Editing a nanobody against a DUF4279 domain-containing protein

The target was a DUF4279 domain-containing protein from Bacillaceae, possibly a single domain of it, and the binder was a 114-residue nanobody. All structures and effects on binding described here were computed, and none was measured at the bench. Residues are numbered sequentially along each chain, without an antibody numbering scheme.

Target sequence: MIIFFMNQFKSILELNNIEERNMDHTSVMTYFEIKGDNFPIEYVTKLLEINPTNSYIKGEEIITTRKRKIIPIKRRYRTYTSWKLSTNYIETLDANKQAKEIIGSLLSKVNELIAIKRIYECEFVLMQVPIIENGCCSGIWYDQDVINFCSKIEASIEIDLFANPYESDWDLDD

Starting design: QVQLVESGGGLVQVGGSLRLSCVVSGSIDNILIMGWYRQAPGKRREMVADIFKNGITNYAGSVKGRFTISRDNAKKTSYLQMNNVKPEDTGVYYCRLYSSEDYWGQGTQVTVSS

The predicted pose of the binder on its target:
Amino acid sequence: MIIFFMNQFKSILELNNIEERNMDHTSVMTYFEIKGDNFPIEYVTKLLEINPTNSYIKGEEIITTRKRKIIPIKRRYRTYTSWKLSTNYIETLDANKQAKEIIGSLLSKVNELIAIKRIYECEFVLMQVPIIENGCCSGIWYDQDVINFCSKIEASIEIDLFANPYESDWDLDD
Amino acid sequence: QVQLVESGGGLVQVGGSLRLSCVVSGSIDNILIMGWYRQAPGKRREMVADIFKNGITNYAGSVKGRFTISRDNAKKTSYLQMNNVKPEDTGVYYCRLYSSEDYWGQGTQVTVSS
Repeated sequence: MIIFFMNQFKSILELNNIEERNMDHTSVMTYFEIKGDNFPIEYVTKLLEINPTNSYIKGEEIITTRKRKIIPIKRRYRTYTSWKLSTNYIETLDANKQAKEIIGSLLSKVNELIAIKRIYECEFVLMQVPIIENGCCSGIWYDQDVINFCSKIEASIEIDLFANPYESDWDLDD
Repeated sequence: QVQLVESGGGLVQVGGSLRLSCVVSGSIDNILIMGWYRQAPGKRREMVADIFKNGITNYAGSVKGRFTISRDNAKKTSYLQMNNVKPEDTGVYYCRLYSSEDYWGQGTQVTVSS
């Protein structure tokens, strides 16, 4: 749990009000993903009655958007099919609440999810992507509702953690 | 014990029609998905059509518009209506269902001639 980082920096942060700035900048994005080889995205969408926020098919070219003319990069292709239900990045320290919001629309669909997993040989992931600013976080934990739901559908829970270095209050004053 | 019994296979002329049936017997509840798969000689088994308990259907691109899957939940039966058949529709057709486990039938031969 990342509460440890906040406690270790408390004395320094309190001197310069860094704690307030740090808490305002940490953000979390959360998604539920169905991934597999060749499952039919439109059929899955109809079964769940939920439109995905993003989806792609194995073999699709990954299109890189660039603002400046540069040397062409190597063409890349999706290695699996994906159906995602995602939040935006939200400035928050409560990752569990976001996880519960994502799974809330899926709670009535356990049977459908299990059938999708078995028929199409899919994997399920609940992914959280926190971007921690200046060491400011409240820890990441999951309540029993999240744990039990993920267990029922055999989903993994994964964290793709980004921790940016301390910003500038110390640098500016030094 | 759960058994899937396919019927209705056989020889059909190009452009003709055939109706396959799959009757599920045994103690089974809550059949979530029923489906039909096929395997041509020298090819992998491929999905033809699926139908979920609430009637939502999915079709392989090669059969869309020509084949229709339906199910009768009370009779635990699925049907595959094959219209305007083509030589590439030749193969062994297997019934599949999922409830808490995955079940397959023994298959029924469909041969499209001329």

The starting design sat against a mostly helical patch of the target. In CDR1, L32 lay against target N111 and A115, and I33 against A115. In CDR2, D50 touched target Y43 and hydrogen-bonded to Y120, F52 rested on target L47 and E112, I56 on target Y43 and K46, and N58 on target P40 and Y43. In CDR3, R96 met target I119, while Y98 spanned target I114, A115, R118 and I119. Each candidate was compared with its parent, the best design up to that point.

The first candidate combined D50L and N58M in CDR2 and gave a large predicted loss. The model could not place it reliably on the target. Both edits put hydrophobic side chains where polar ones had met target Y43, and leucine cannot reproduce the hydrogen bond to target Y120, but their effects could not be separated.

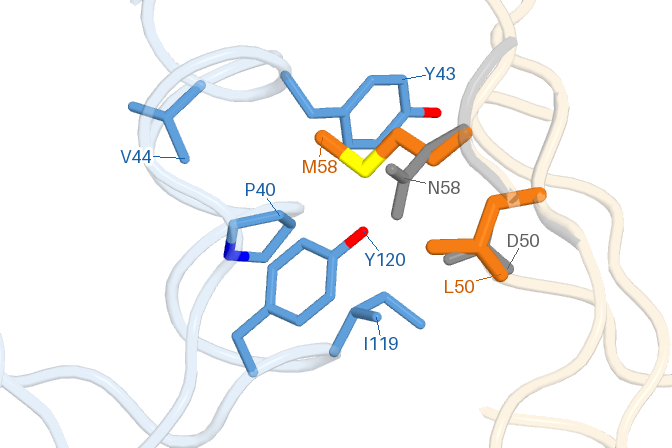
D50L and N58M laid onto the parent's pose near target P40, Y43, V44, I119 and Y120, with old side chains gray, new ones orange and target residues blue. Throughout, dashed lines are the polar contacts of just the one model drawn; some don't hold up in repeat predictions, and the text doesn't count them.

Y98D, in CDR3, was predicted to destabilize the complex. The aspartate formed a salt bridge with target R118, and the backbone of binder S99 hydrogen-bonded to the same arginine, but contact with target I114 disappeared. The new polar contacts apparently did not make up for a broad ring lying across the helix.

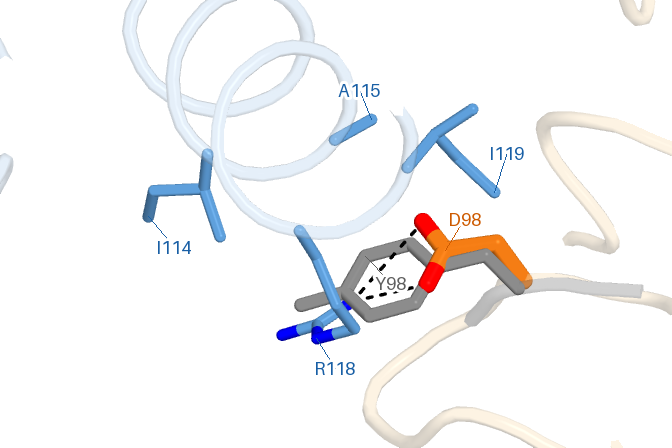
Y98D with target I114, A115, R118 and I119.

N58F left predicted binding about the same. Phenylalanine lay against target P40 and Y43, as asparagine had. Binder I33 also reached target I119, and the backbone of binder I56 hydrogen-bonded to target Y43. The ring was accommodated without a clear benefit, so the starting design remained the parent.

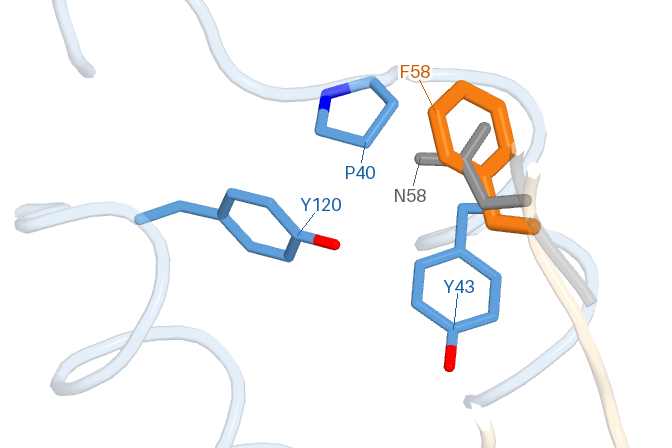
N58F with target P40, Y43 and Y120.

With D50F, the nanobody was far less likely to bind, by the model, and no dependable pose emerged. Phenylalanine adds bulk beside target Y43 and has no group to accept a hydrogen bond from target Y120. Either change could have contributed.

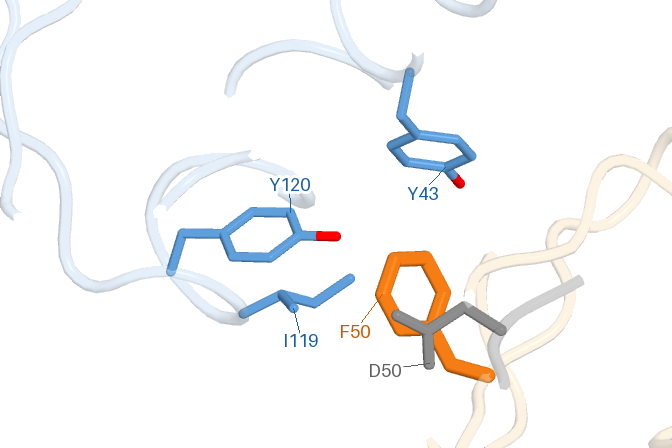
D50F with target Y43, I119 and Y120.

N58E underperformed in silico. Glutamate kept the contacts with target P40 and Y43, and binder I33 gained one with target I119, so the contacts did not explain the loss. One possibility was the cost of partly burying a charge against two uncharged rings.

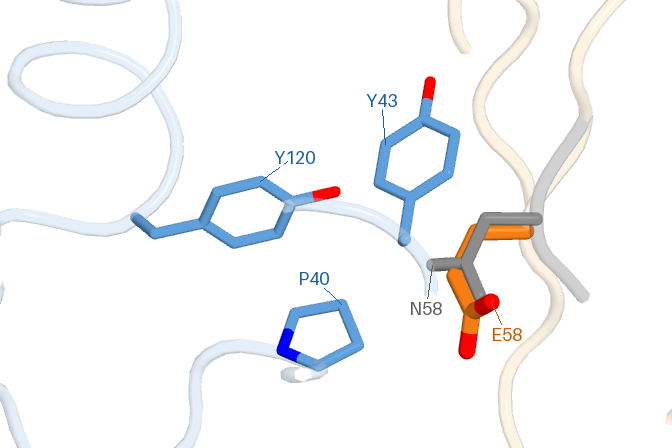
N58E with target P40, Y43 and Y120.

Y98M was predicted to bind much worse. Its placement was too uncertain to read contacts from. Methionine is hydrophobic but narrow and flexible, and together with the aspartate result this suggested that the surface around target I114 and A115 suited a flat ring.

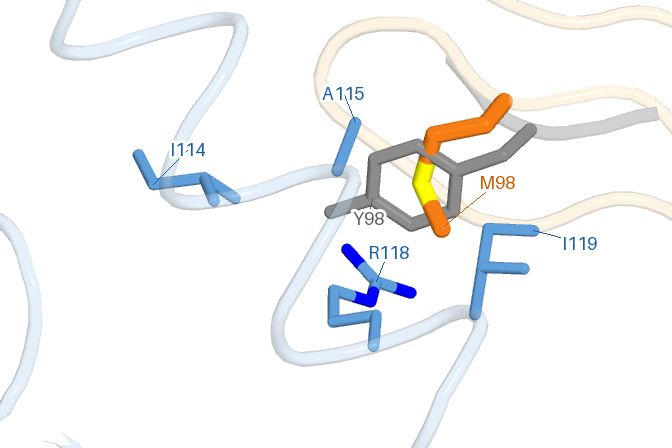
Y98M with target I114, A115, R118 and I119.

In CDR1, L32I made little predicted difference and was not kept. Isoleucine only grazed target N111 and A115, where leucine had fitted more closely, while binder I33 picked up target I119. The two shifts may have offset each other.

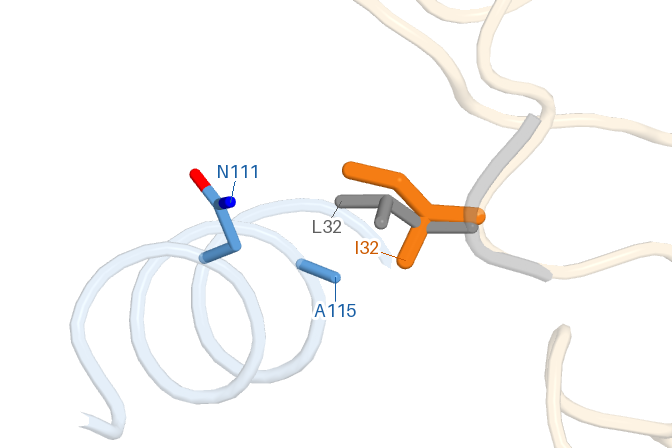
L32I with target N111 and A115.

A large predicted loss followed N58I, which left the model without a convincing binding arrangement. Since phenylalanine had been tolerated here, hydrophobicity alone was an unlikely cause. Isoleucine branches close to the backbone and may have fitted poorly against target P40 and Y43.

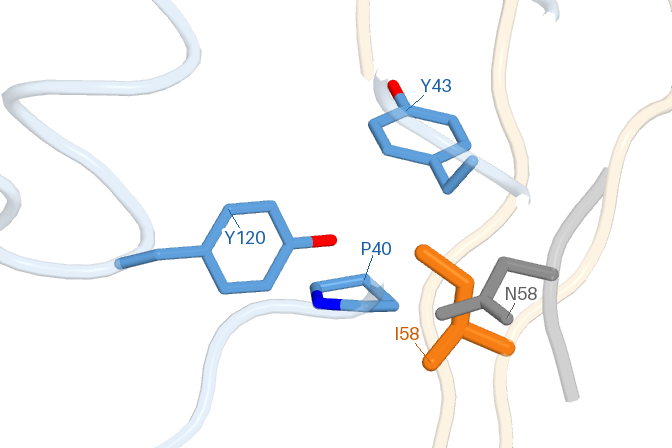
N58I with target P40, Y43 and Y120.

D50I was predicted to bind worse than the parent. Isoleucine touched target Y43 and I119 but gave up the hydrogen bond to target Y120, which binder N58 took over. Binder I33 gained target I119, while binder N58, R96 and Y98 lost target P40, I119 and A115, respectively. Replacing the aspartate seemed to shift the whole interface.

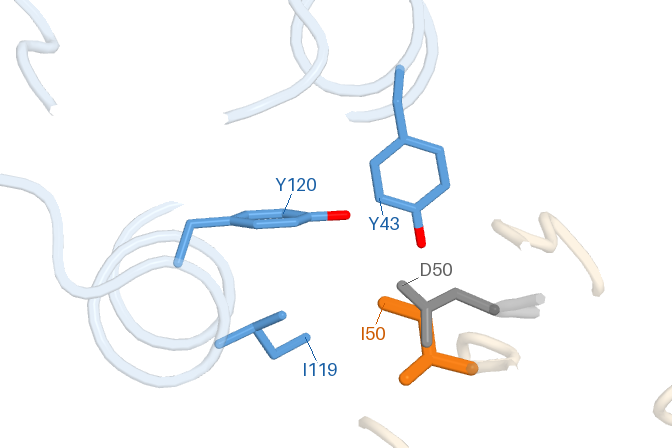
D50I with target Y43, I119 and Y120.

T57N, in CDR2, was predicted to stabilize the complex and became the parent. Neither threonine nor asparagine did more than brush target Y43. However, binder D50 and the backbone of binder I56 both gained hydrogen bonds to that tyrosine, while binder Y98 lost target I119. The benefit was probably indirect, perhaps arising from a different set of the loop.

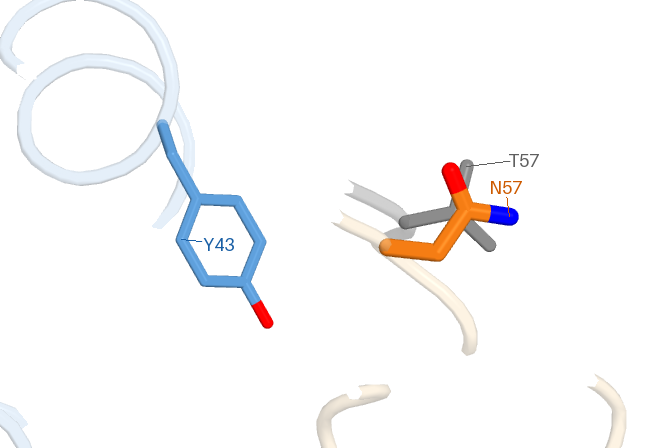
T57N with target Y43.

I33T, in CDR1, outperformed this parent in silico and was carried forward. Isoleucine had by then been touching target A115 and I119, and threonine kept only I119. Binder F52 gained target N111, but binder D50 lost contact with target Y43, and the I56 backbone lost its hydrogen bond there. A smaller, more polar residue may have let the loops settle differently, though the contacts gave no clear reason for the gain.

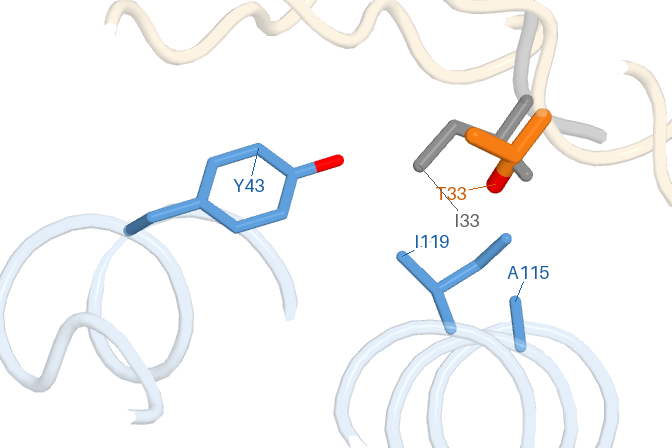
I33T with target Y43, A115 and I119.

D50W was predicted to destabilize the complex severely, and no trustworthy pose was found. In the parent, the aspartate's remaining contact was its hydrogen bond to target Y120. Every hydrophobic replacement tried here had fared badly, which pointed to a need for a small hydrogen-bond acceptor.

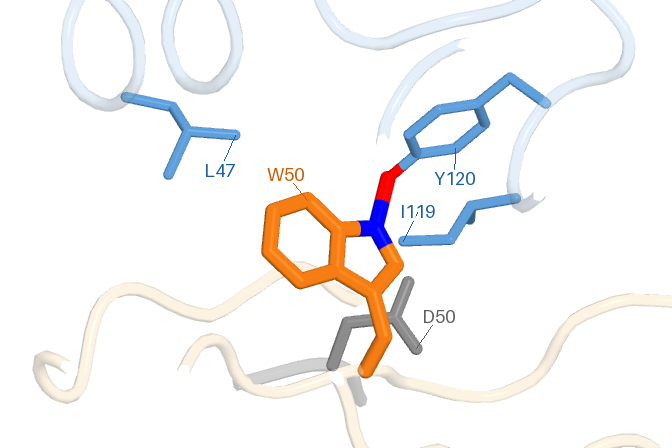
D50W with target L47, I119 and Y120.

Pairing I56L in CDR2 with Y98F in CDR3 produced a predicted gain, and both edits entered the parent. Leucine lay on target Y43, K46 and L47, as isoleucine had in the preceding parent, and its backbone restored the hydrogen bond to Y43. Phenylalanine kept target I114, A115 and R118, showing that these contacts did not need the hydroxyl. Binder D102 now formed a salt bridge with target R118, which also came close to the like charge of binder R96. Neither edit could be credited alone.

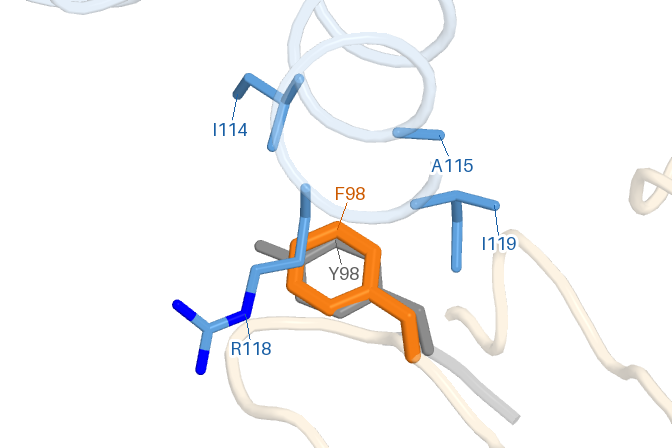
Y98F with target I114, A115, R118 and I119.

The CDR3 edit D102T made the nanobody much less likely to bind, by the model. Threonine held no lasting contact with the target, so the salt bridge to R118 was gone. Binder R96 gained a hydrogen bond to the backbone of target R118, but binder D50 and L56 lost theirs to target Y120 and Y43, and binder F52 left target N111. The aspartate had probably both anchored CDR3 and eased the repulsion between the two arginines.

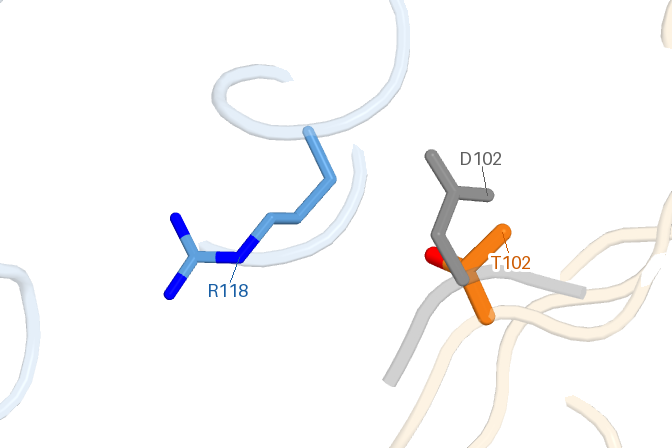
D102T with target R118.

N57W together with F98Y underperformed in silico. Tryptophan, like asparagine, only skimmed target Y43, and tyrosine covered the same target I114, A115 and R118 as phenylalanine. The contacts offered no explanation, and the loss could have come from either edit or both.

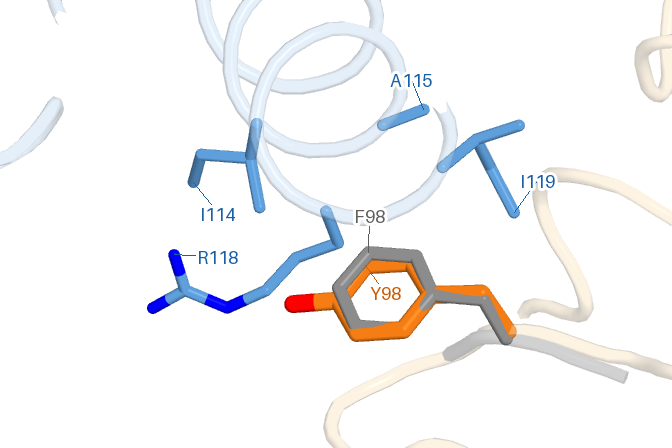
F98Y with target I114, A115, R118 and I119.

The candidate carrying L32I and L56P was predicted to bind far worse, and the model could not settle on a pose. L32I had been neutral in the starting design, which made the proline the likelier cause, though it was not tried alone. Proline constrains the backbone, lacks an amide hydrogen and has less reach than leucine, so it could have disrupted both the hydrogen bond to target Y43 and the fit against target K46 and L47.

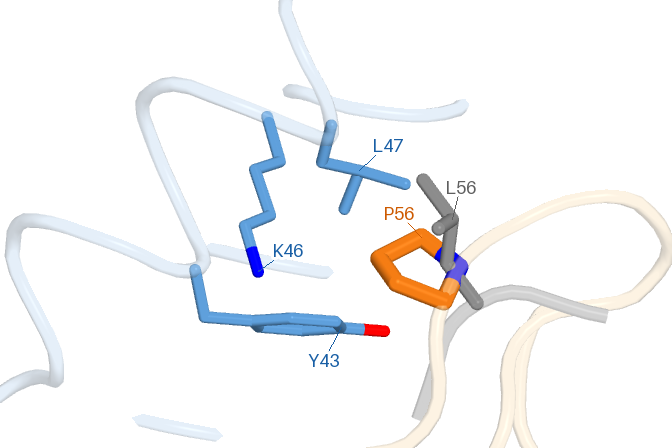
L56P laid onto the parent's pose near target Y43, K46 and L47.

The best design overall carried I33T, I56L, T57N and Y98F. It was predicted to bind far better than the starting design, and its interface was modelled with confidence.

Final design: QVQLVESGGGLVQVGGSLRLSCVVSGSIDNILTMGWYRQAPGKRREMVADIFKNGLNNYAGSVKGRFTISRDNAKKTSYLQMNNVKPEDTGVYYCRLFSSEDYWGQGTQVTVSS

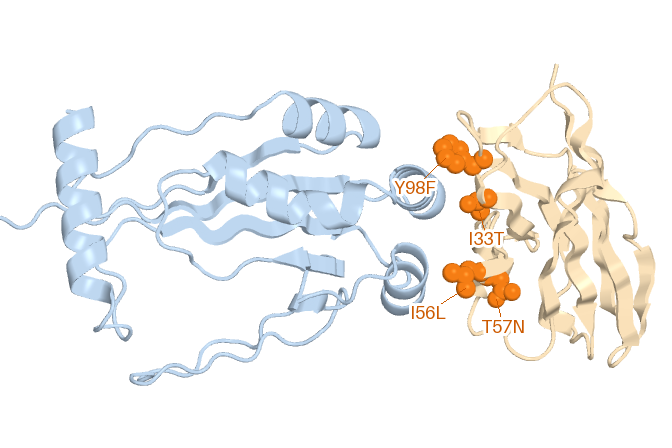
The final complex, with the target pale blue, the binder pale orange and the side chains that differ from the start as orange spheres.

For this target, the predictions favored hydrophobic coverage of the helices, held by a few well-placed polar groups. Binder position 98 did best with an aromatic ring across target I114, A115 and R118. Position 56 suited an aliphatic side chain on target Y43, K46 and L47, with leucine in the best design. Binder F52, never varied, spanned target L47, N111, E112 and A115, while leucine at position 32 met target N111 and A115 and threonine at position 33 met target I119. The favored polar anchors were binder D50, hydrogen-bonded to target Y120, and binder D102, paired with target R118. Asparagine suited the marginal position 57, and also position 58 against target P40, Y43 and Y120, where phenylalanine was tolerated too. The predictions argued against hydrophobic residues at position 50, glutamate or isoleucine at 58, aspartate or methionine at 98, removing the charge at 102 and, less certainly, proline at 56.